Biochemist: The target is a bacterial DUF2190 family protein, or possibly one domain of it: MSYQPGDRFTEVAGADLSTKRYHIVKLNTDGQVVLASAATDAIIGVLDNEPKQGEVAEVVTANGQGTFRVKAANATIAKDAFITTDANGKAVATTTTGNRVIGRAVRAFAANEIGEYIKANEKY

The starting binder is a nanobody, numbered sequentially rather than by an antibody scheme: QVQLVESGGSLVQPGGSLRLSCAASGRTSSLKSMGWFRQAPGKEREFVAAILLIIGVANYADSAKGRFTLSRDNTKNTVYLQMNSLKPDDTAVYYCAAFNRHLLEPPWESVDYWGQGTQVTVSS

The two are predicted to dock like this:
């Protein structure tokens, strides 16, 4: 197992993310933080601040352990469901092999709720 | 300023496994991502996998998903590509790549440092 120094990652926001705290994010081709938009994206984690473009984004990483918060899309998520991203960086349940997951719901999420997930150890 | 040395390339039968290593030396403190590309005869160099060194999040080309695993050991400045279920189509020279940016979906033109390559041949 490779060592990592913590559960946080910081990098420049590649878009205005000031309203996107708790949304699921990835890196663009310049290495900057943007919203994830597909369940197969190289998700890096969940945004935990409100950066404008060019400011520093703080990301709870997709790997590792622990319980964190994420914004649900316009659908409920059952307890223990595996969570991936929708087209807008919001959490949705998935059972599809090959989808990138951030973890499992700790309890059921209502639509549009900021709910809790526990990281799943996804290693690629 | 940074030297990358690959090892582990070999001849294997279809269905077999190989583990490639890439050790980085020199001014490695600037490196943020490492990964692997490959080039089959008569084809362009193509992305295989990349990993963020600080947090260990990895991403894979579709051709590698489910069969290849990229990991890192930061104490040795080394990344490893475990290749399972090898197919004749995996025959190529595999090149270690390193980046001064956090990149998980890089085109080959954005690579800052290349290794010399290691030959992988999967007998048909």
């Amino acid at each position: 197992m490779s060592y990592q120094p913590g559960d946080r990652f910081t990098e420049v926001a590649g878009a205005d993310l000031s309203t996107k705290r708790y949304h699921i994010v990835k890196l663009n081709t310049d290495g900057q933080v943007v919203l994830a938009s597909a369940a197969t994206d190289a998700i890096i984690g969940v945004l935990d601040n409100e950066p404008k473009q060019g400011e520093v984004a703080e990301v709870v990483t997709a790997n590792g352990q622990g319980t964190f918060r994420v914004k649900a899309a316009n659908a409920t998520i059952a307890k223990d469901a595996f969570i991936t991203t929708d087209a807008n960086g919001k959490a949705v349940a998935t059972t599809t092999t090959g989808n990138r997951v951030i973890g499992r719901a700790v309890r059921a999420f209502a639509a549009n709720e900021i709910g809790e997930y526990i990281k799943a150890n996804e290693k690629y | 300023q940074v030297q990358l040395v690959e090892s582990g390339g070999s001849l294997v039968q279809p269905g077999g496994s190989l583990r490639l290593s890439c050790a980085a030396s020199g001014r490695t403190s600037s490196l943020k991502s490492m990964g692997w590309f490959r080039q089959a005869p008569g084809k362009e160099r193509e992305f295989v996998a990349a990993i963020l060194l600080i947090i260990g999040v990895a991403n894979y080309a579709d051709s590698a998903k489910g069969r290849f695993t990229l990991s890192r050991d930061n104490t040795k400045n080394t990344v490893y590509l475990q290749m399972n279920s090898l197919k004749p189509d995996d025959t190529a020279v595999y090149y270690c790549a390193a980046f001064n940016r956090h990149l998980l979906e890089p085109p080959w033109e954005s690579v800052d440092y290349w290794g010399q390559g290691t030959q992988v041949t999967v007998s048909s």

How does it sit?

Structural biologist: All structures and outcomes here are computed, not measured, so real binding may differ. In CDR2, binder L52, I54 and I55 gather around F9 on a target strand, while V57 and N59 rest against target loop residues N63 and A42. In CDR3, H102 lies on target F9 and hydrogen bonds to E11, L104 touches L27 and A42, E105 also meets A42, and R101 forms a salt bridge with D30.

Biochemist: Does L103H, in the binder's CDR3, damage the interface?

Structural biologist: No, binding likely holds. Leucine only grazes the target's N28 to G31 stretch, and histidine just brushes T29. Binder R101 gains a hydrogen bond to the T29 backbone, and binder E105 pairs with target K26 but also nears the like-charged D41. With no net gain, the start remains our working design.

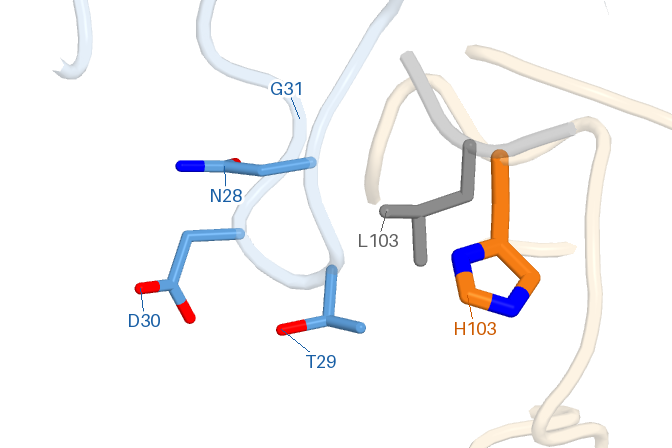
L103H beside target N28 to G31, with the old side chain gray, the new one orange and target residues blue. Only one of the repeated predictions is pictured each time, with dashes for its possible hydrogen bonds; the text follows the consensus of the predictions, so the two can differ.

Biochemist: Does G56N, in CDR2, impair binding?

Structural biologist: Yes, predicted binding is impaired. Both residues hardly reach target N63, but the neighboring binder V57 loses its packing there. Glycine may allow a backbone shape that holds V57 in place, and it stays.

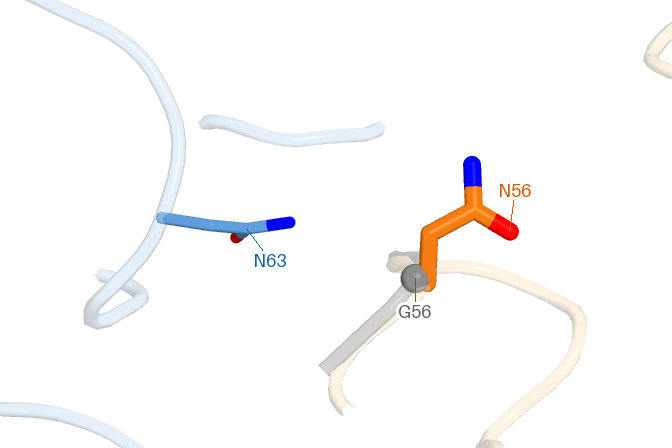
G56N near target N63.

Biochemist: Does the N59V mutant bind more tightly or more loosely than the working design?

Structural biologist: More loosely, by prediction. The CDR2 asparagine sits against target A42, whereas valine only skims A42 and R100. The pose shifts, bringing binder I55 onto target I44 and taking V57 off N63. This spot may suit a polar amide better than a hydrocarbon, so we keep N59.

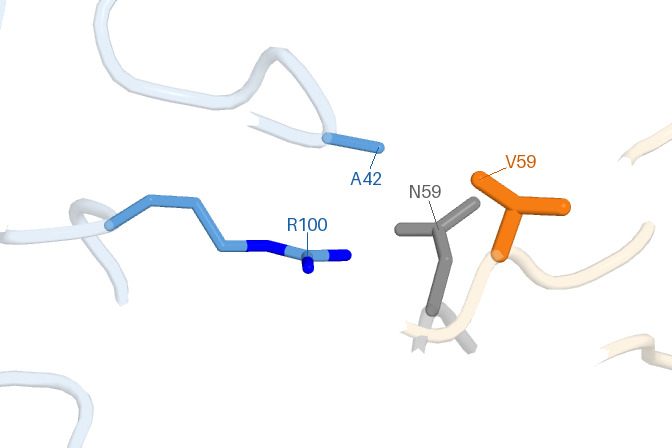
N59V with target A42 and R100.

Biochemist: Does I54W make it bind better?

Structural biologist: No, it is expected to bind worse. Both CDR2 side chains lie against target F9, and binder H102 even adds packing on E11, so the contacts don't explain the drop. The bulky indole may fit less comfortably, and isoleucine stays.

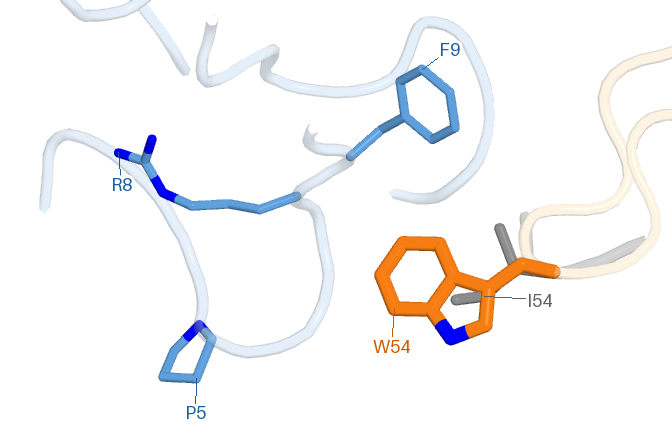
I54W with target P5, R8 and F9.

Biochemist: Does L104P harm the interface?

Structural biologist: Yes, binding likely suffers badly. This CDR3 leucine spans target L27 and A42, and with proline the model cannot place the binder reliably. Proline shortens the hydrophobic reach, removes a backbone NH and restricts the loop, any of which could matter. The swap is dropped.

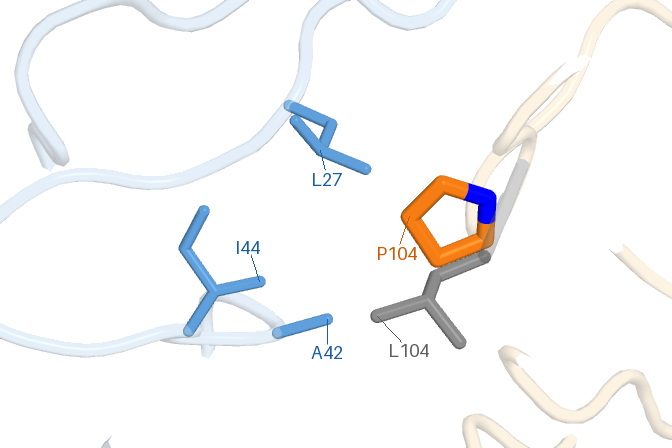
L104P with target L27, A42 and I44.

Biochemist: Does H102S weaken binding?

Structural biologist: No, it improves predicted binding. Serine gives up histidine's contact with target F9, keeps the hydrogen bond to E11, and nestles against E11 and L27. Binder K32, in CDR1, now forms a salt bridge with E11, plausibly because the smaller side chain leaves it room. This mutant becomes the working design.

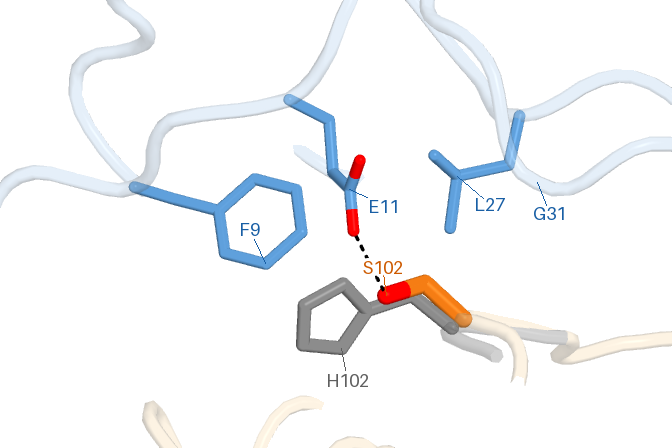
H102S among target F9, E11, L27 and G31.

Biochemist: With that serine in place, is E105P tighter or looser?

Structural biologist: Far looser, according to the model. The CDR3 glutamate rests on target A42 and hydrogen bonds to its backbone, while proline makes no lasting contact. Its neighbors let go too: binder S102 leaves target L27, L103 leaves T29, and L104 leaves A42. Proline probably distorts this whole stretch, so E105 stays.

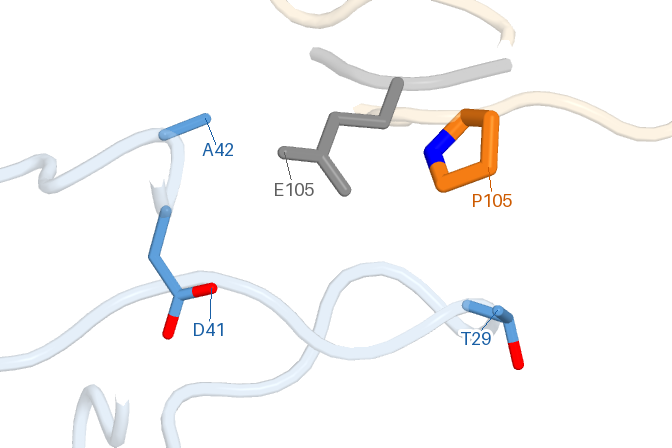
E105P with target T29, D41 and A42.

Biochemist: Does E109K, farther along CDR3, improve binding?

Structural biologist: Yes, computed binding goes up. Neither residue touches the target consistently in this comparison, so direct contacts give no explanation. Reversing the charge may suit a target surface bearing the acidic E11, D30 and D41. K109 joins S102 in the working design.

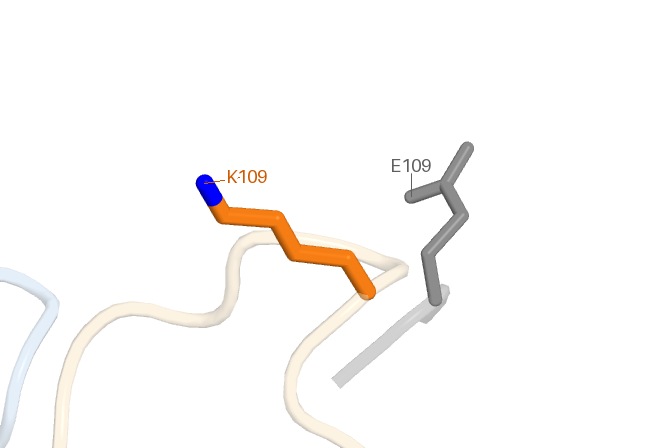
E109K, with no target residue close enough to be drawn.

Biochemist: Does L103N damage the interface?

Structural biologist: Yes, binding likely suffers. In the working design, leucine lies against target T29, which asparagine scarcely reaches. Histidine was tolerated earlier with an equally light touch, so lost packing may not be the whole story. A small, strongly polar amide may suit this spot poorly, and leucine stays.

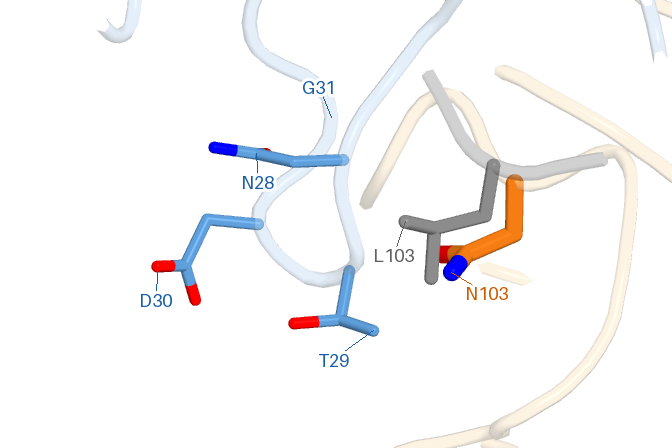
L103N beside target N28 to G31.

Biochemist: Does E105I impair binding?

Structural biologist: Yes, the prediction is weaker binding. The swap removes a negative charge near target D41, but isoleucine settles on T29 instead of A42. Although binder L103 picks up target D30, R101 loses its salt bridge there, S102 leaves L27, and V57 leaves N63. Together with the proline result, this suggests that glutamate helps seat the loop despite the nearby like charge. We keep it.

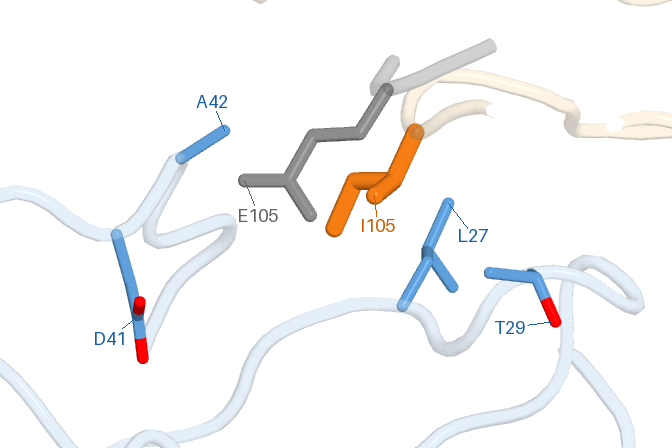
E105I with target L27, T29, D41 and A42.

Biochemist: Is N59L tighter or looser than the working design?

Structural biologist: Much looser, by prediction. Asparagine here touches target A42 and hydrogen bonds to R100, and leucine keeps only the A42 contact. Binder V57 and S102 lose their packing on target N63 and L27, while L103 moves from T29 to D30. Neither valine nor leucine can offer a side-chain hydrogen bond, which may explain both results. N59 stays.

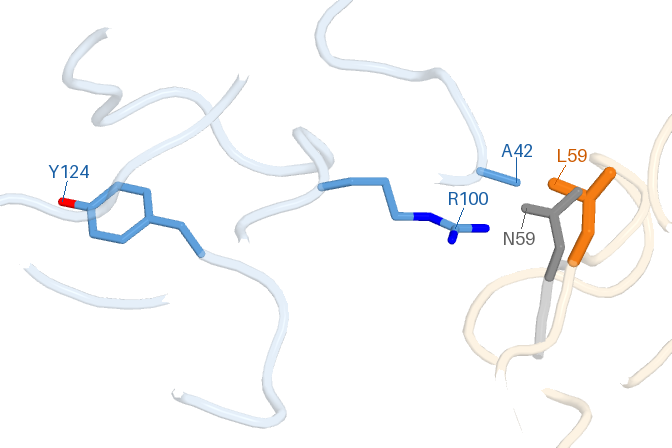
N59L with target A42, R100 and Y124.

Biochemist: Does V57L make it bind better?

Structural biologist: Yes, modelled binding rises. This CDR2 valine touches target N63, and the longer leucine keeps that contact while reaching I44. The added hydrophobic packing seems to outweigh the loss of the salt bridge between binder R101 and target D30. L57 goes into the working design.

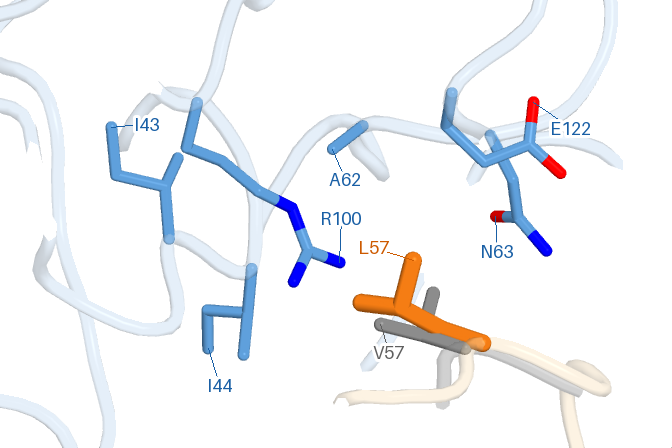
V57L with nearby target residues, including I44, A62 and N63.

Biochemist: Does L103I hurt the interface?

Structural biologist: No, binding likely holds about level. Leucine's packing on target T29 gives way to glancing contacts with N28, T29 and G31. Close packing here therefore looks dispensable, and the contacts alone don't show why isoleucine and histidine are tolerated when asparagine isn't. The working design keeps leucine.

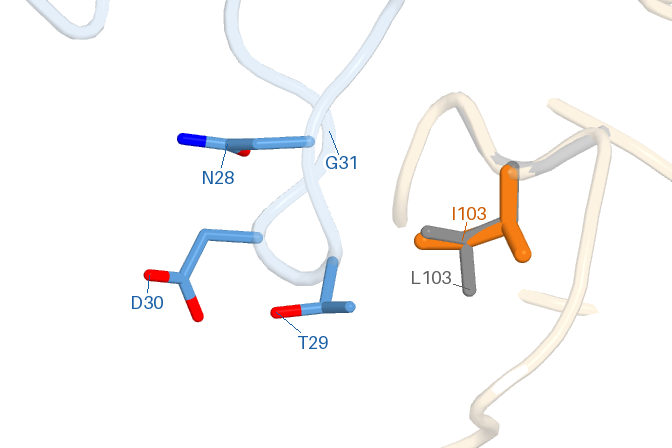
L103I beside target N28 to G31.

Biochemist: Does K32D, in CDR1, impair binding?

Structural biologist: Yes, predicted binding is severely impaired. Lysine forms the salt bridge with target E11, and with aspartate no dependable binding pose emerges. The swap would both remove that attraction and point one acid toward another, which probably accounts for the result. K32 stays.

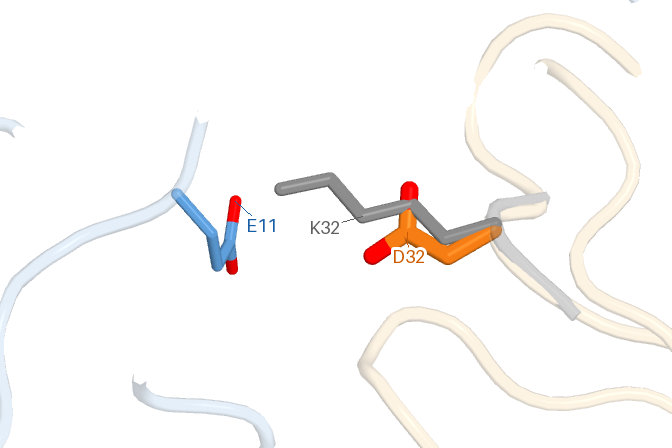
K32D laid onto the earlier design's pose, with target E11.

Biochemist: Does S102F bind more tightly or more loosely?

Structural biologist: Far more loosely, the model suggests. Serine tucks against target L27, whereas phenylalanine lies on F9 and E11. Binder K32 loses its salt bridge to E11, L52 comes off F9, and R101 no longer rests on D30. The ring seems to win its contacts by displacing more useful ones, so it is dropped.

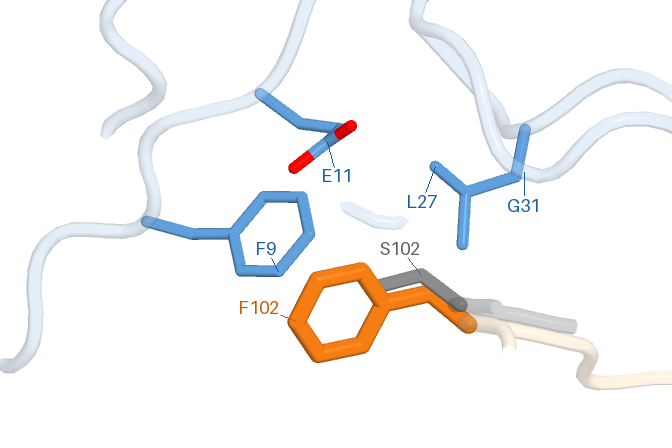
S102F among target F9, E11, L27 and G31.

Biochemist: Does S102L improve binding?

Structural biologist: No, it is predicted to bind worse. Leucine trades serine's contact with target L27 for one with E11, and again binder K32 loses its salt bridge and L52 leaves F9. Histidine, phenylalanine and leucine all go without that bridge, which suggests this position needs to be small. Serine stays.

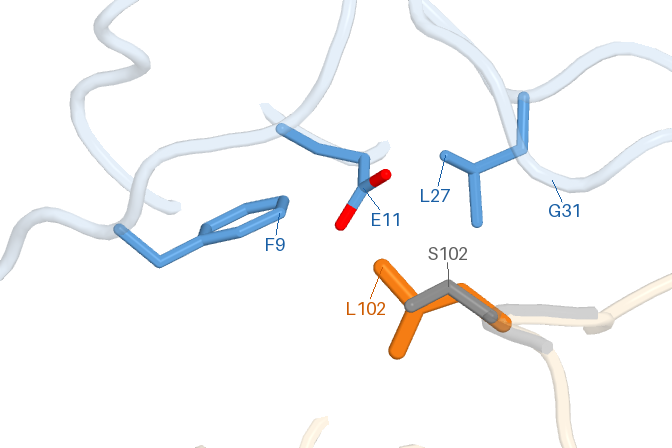
S102L among target F9, E11, L27 and G31.

Biochemist: Which design comes out best overall?

Structural biologist: It is V57L+H102S+E109K, predicted to bind far better than the start, with a confidently modelled interface: QVQLVESGGSLVQPGGSLRLSCAASGRTSSLKSMGWFRQAPGKEREFVAAILLIIGLANYADSAKGRFTLSRDNTKNTVYLQMNSLKPDDTAVYYCAAFNRSLLEPPWKSVDYWGQGTQVTVSS

In this complex, binder K109 forms a salt bridge with target D30, although it had no steady partner when first introduced. Binder R101 rests on D30 and hydrogen bonds to its backbone, and P107 joins L103 against target T29.

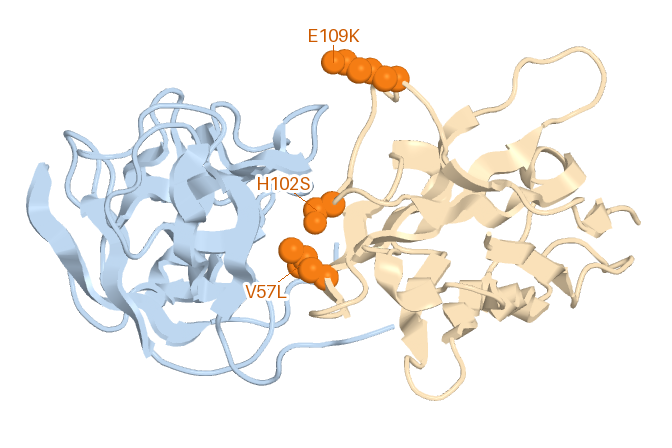
The final complex, with the target pale blue, the binder pale orange and the side chains that differ from the start as orange spheres.

Biochemist: So what does this target want from a binder?

Structural biologist: The predictions favor aliphatic side chains over its hydrophobic patches: binder L52, I54 and I55 around target F9, L57 reaching I44, and L104 on A42. They favor positive charge facing its acids, with binder K32 at E11 and K109 near D30. Binder position 102 does best with a small serine, 59 with an asparagine that can hydrogen bond to target R100, and 105 with glutamate against A42. Binder 103 is more forgiving, accepting leucine, isoleucine or, in the starting design, histidine.

They disfavor bulk at binder 102, tryptophan at 54, an acid at 32, hydrophobic replacements at 59 or 105, proline at 104 or 105, and asparagine at 56 or 103. Extra size appears to help where it reaches a new hydrophobic partner, and to hurt where it crowds out a neighbor's contact.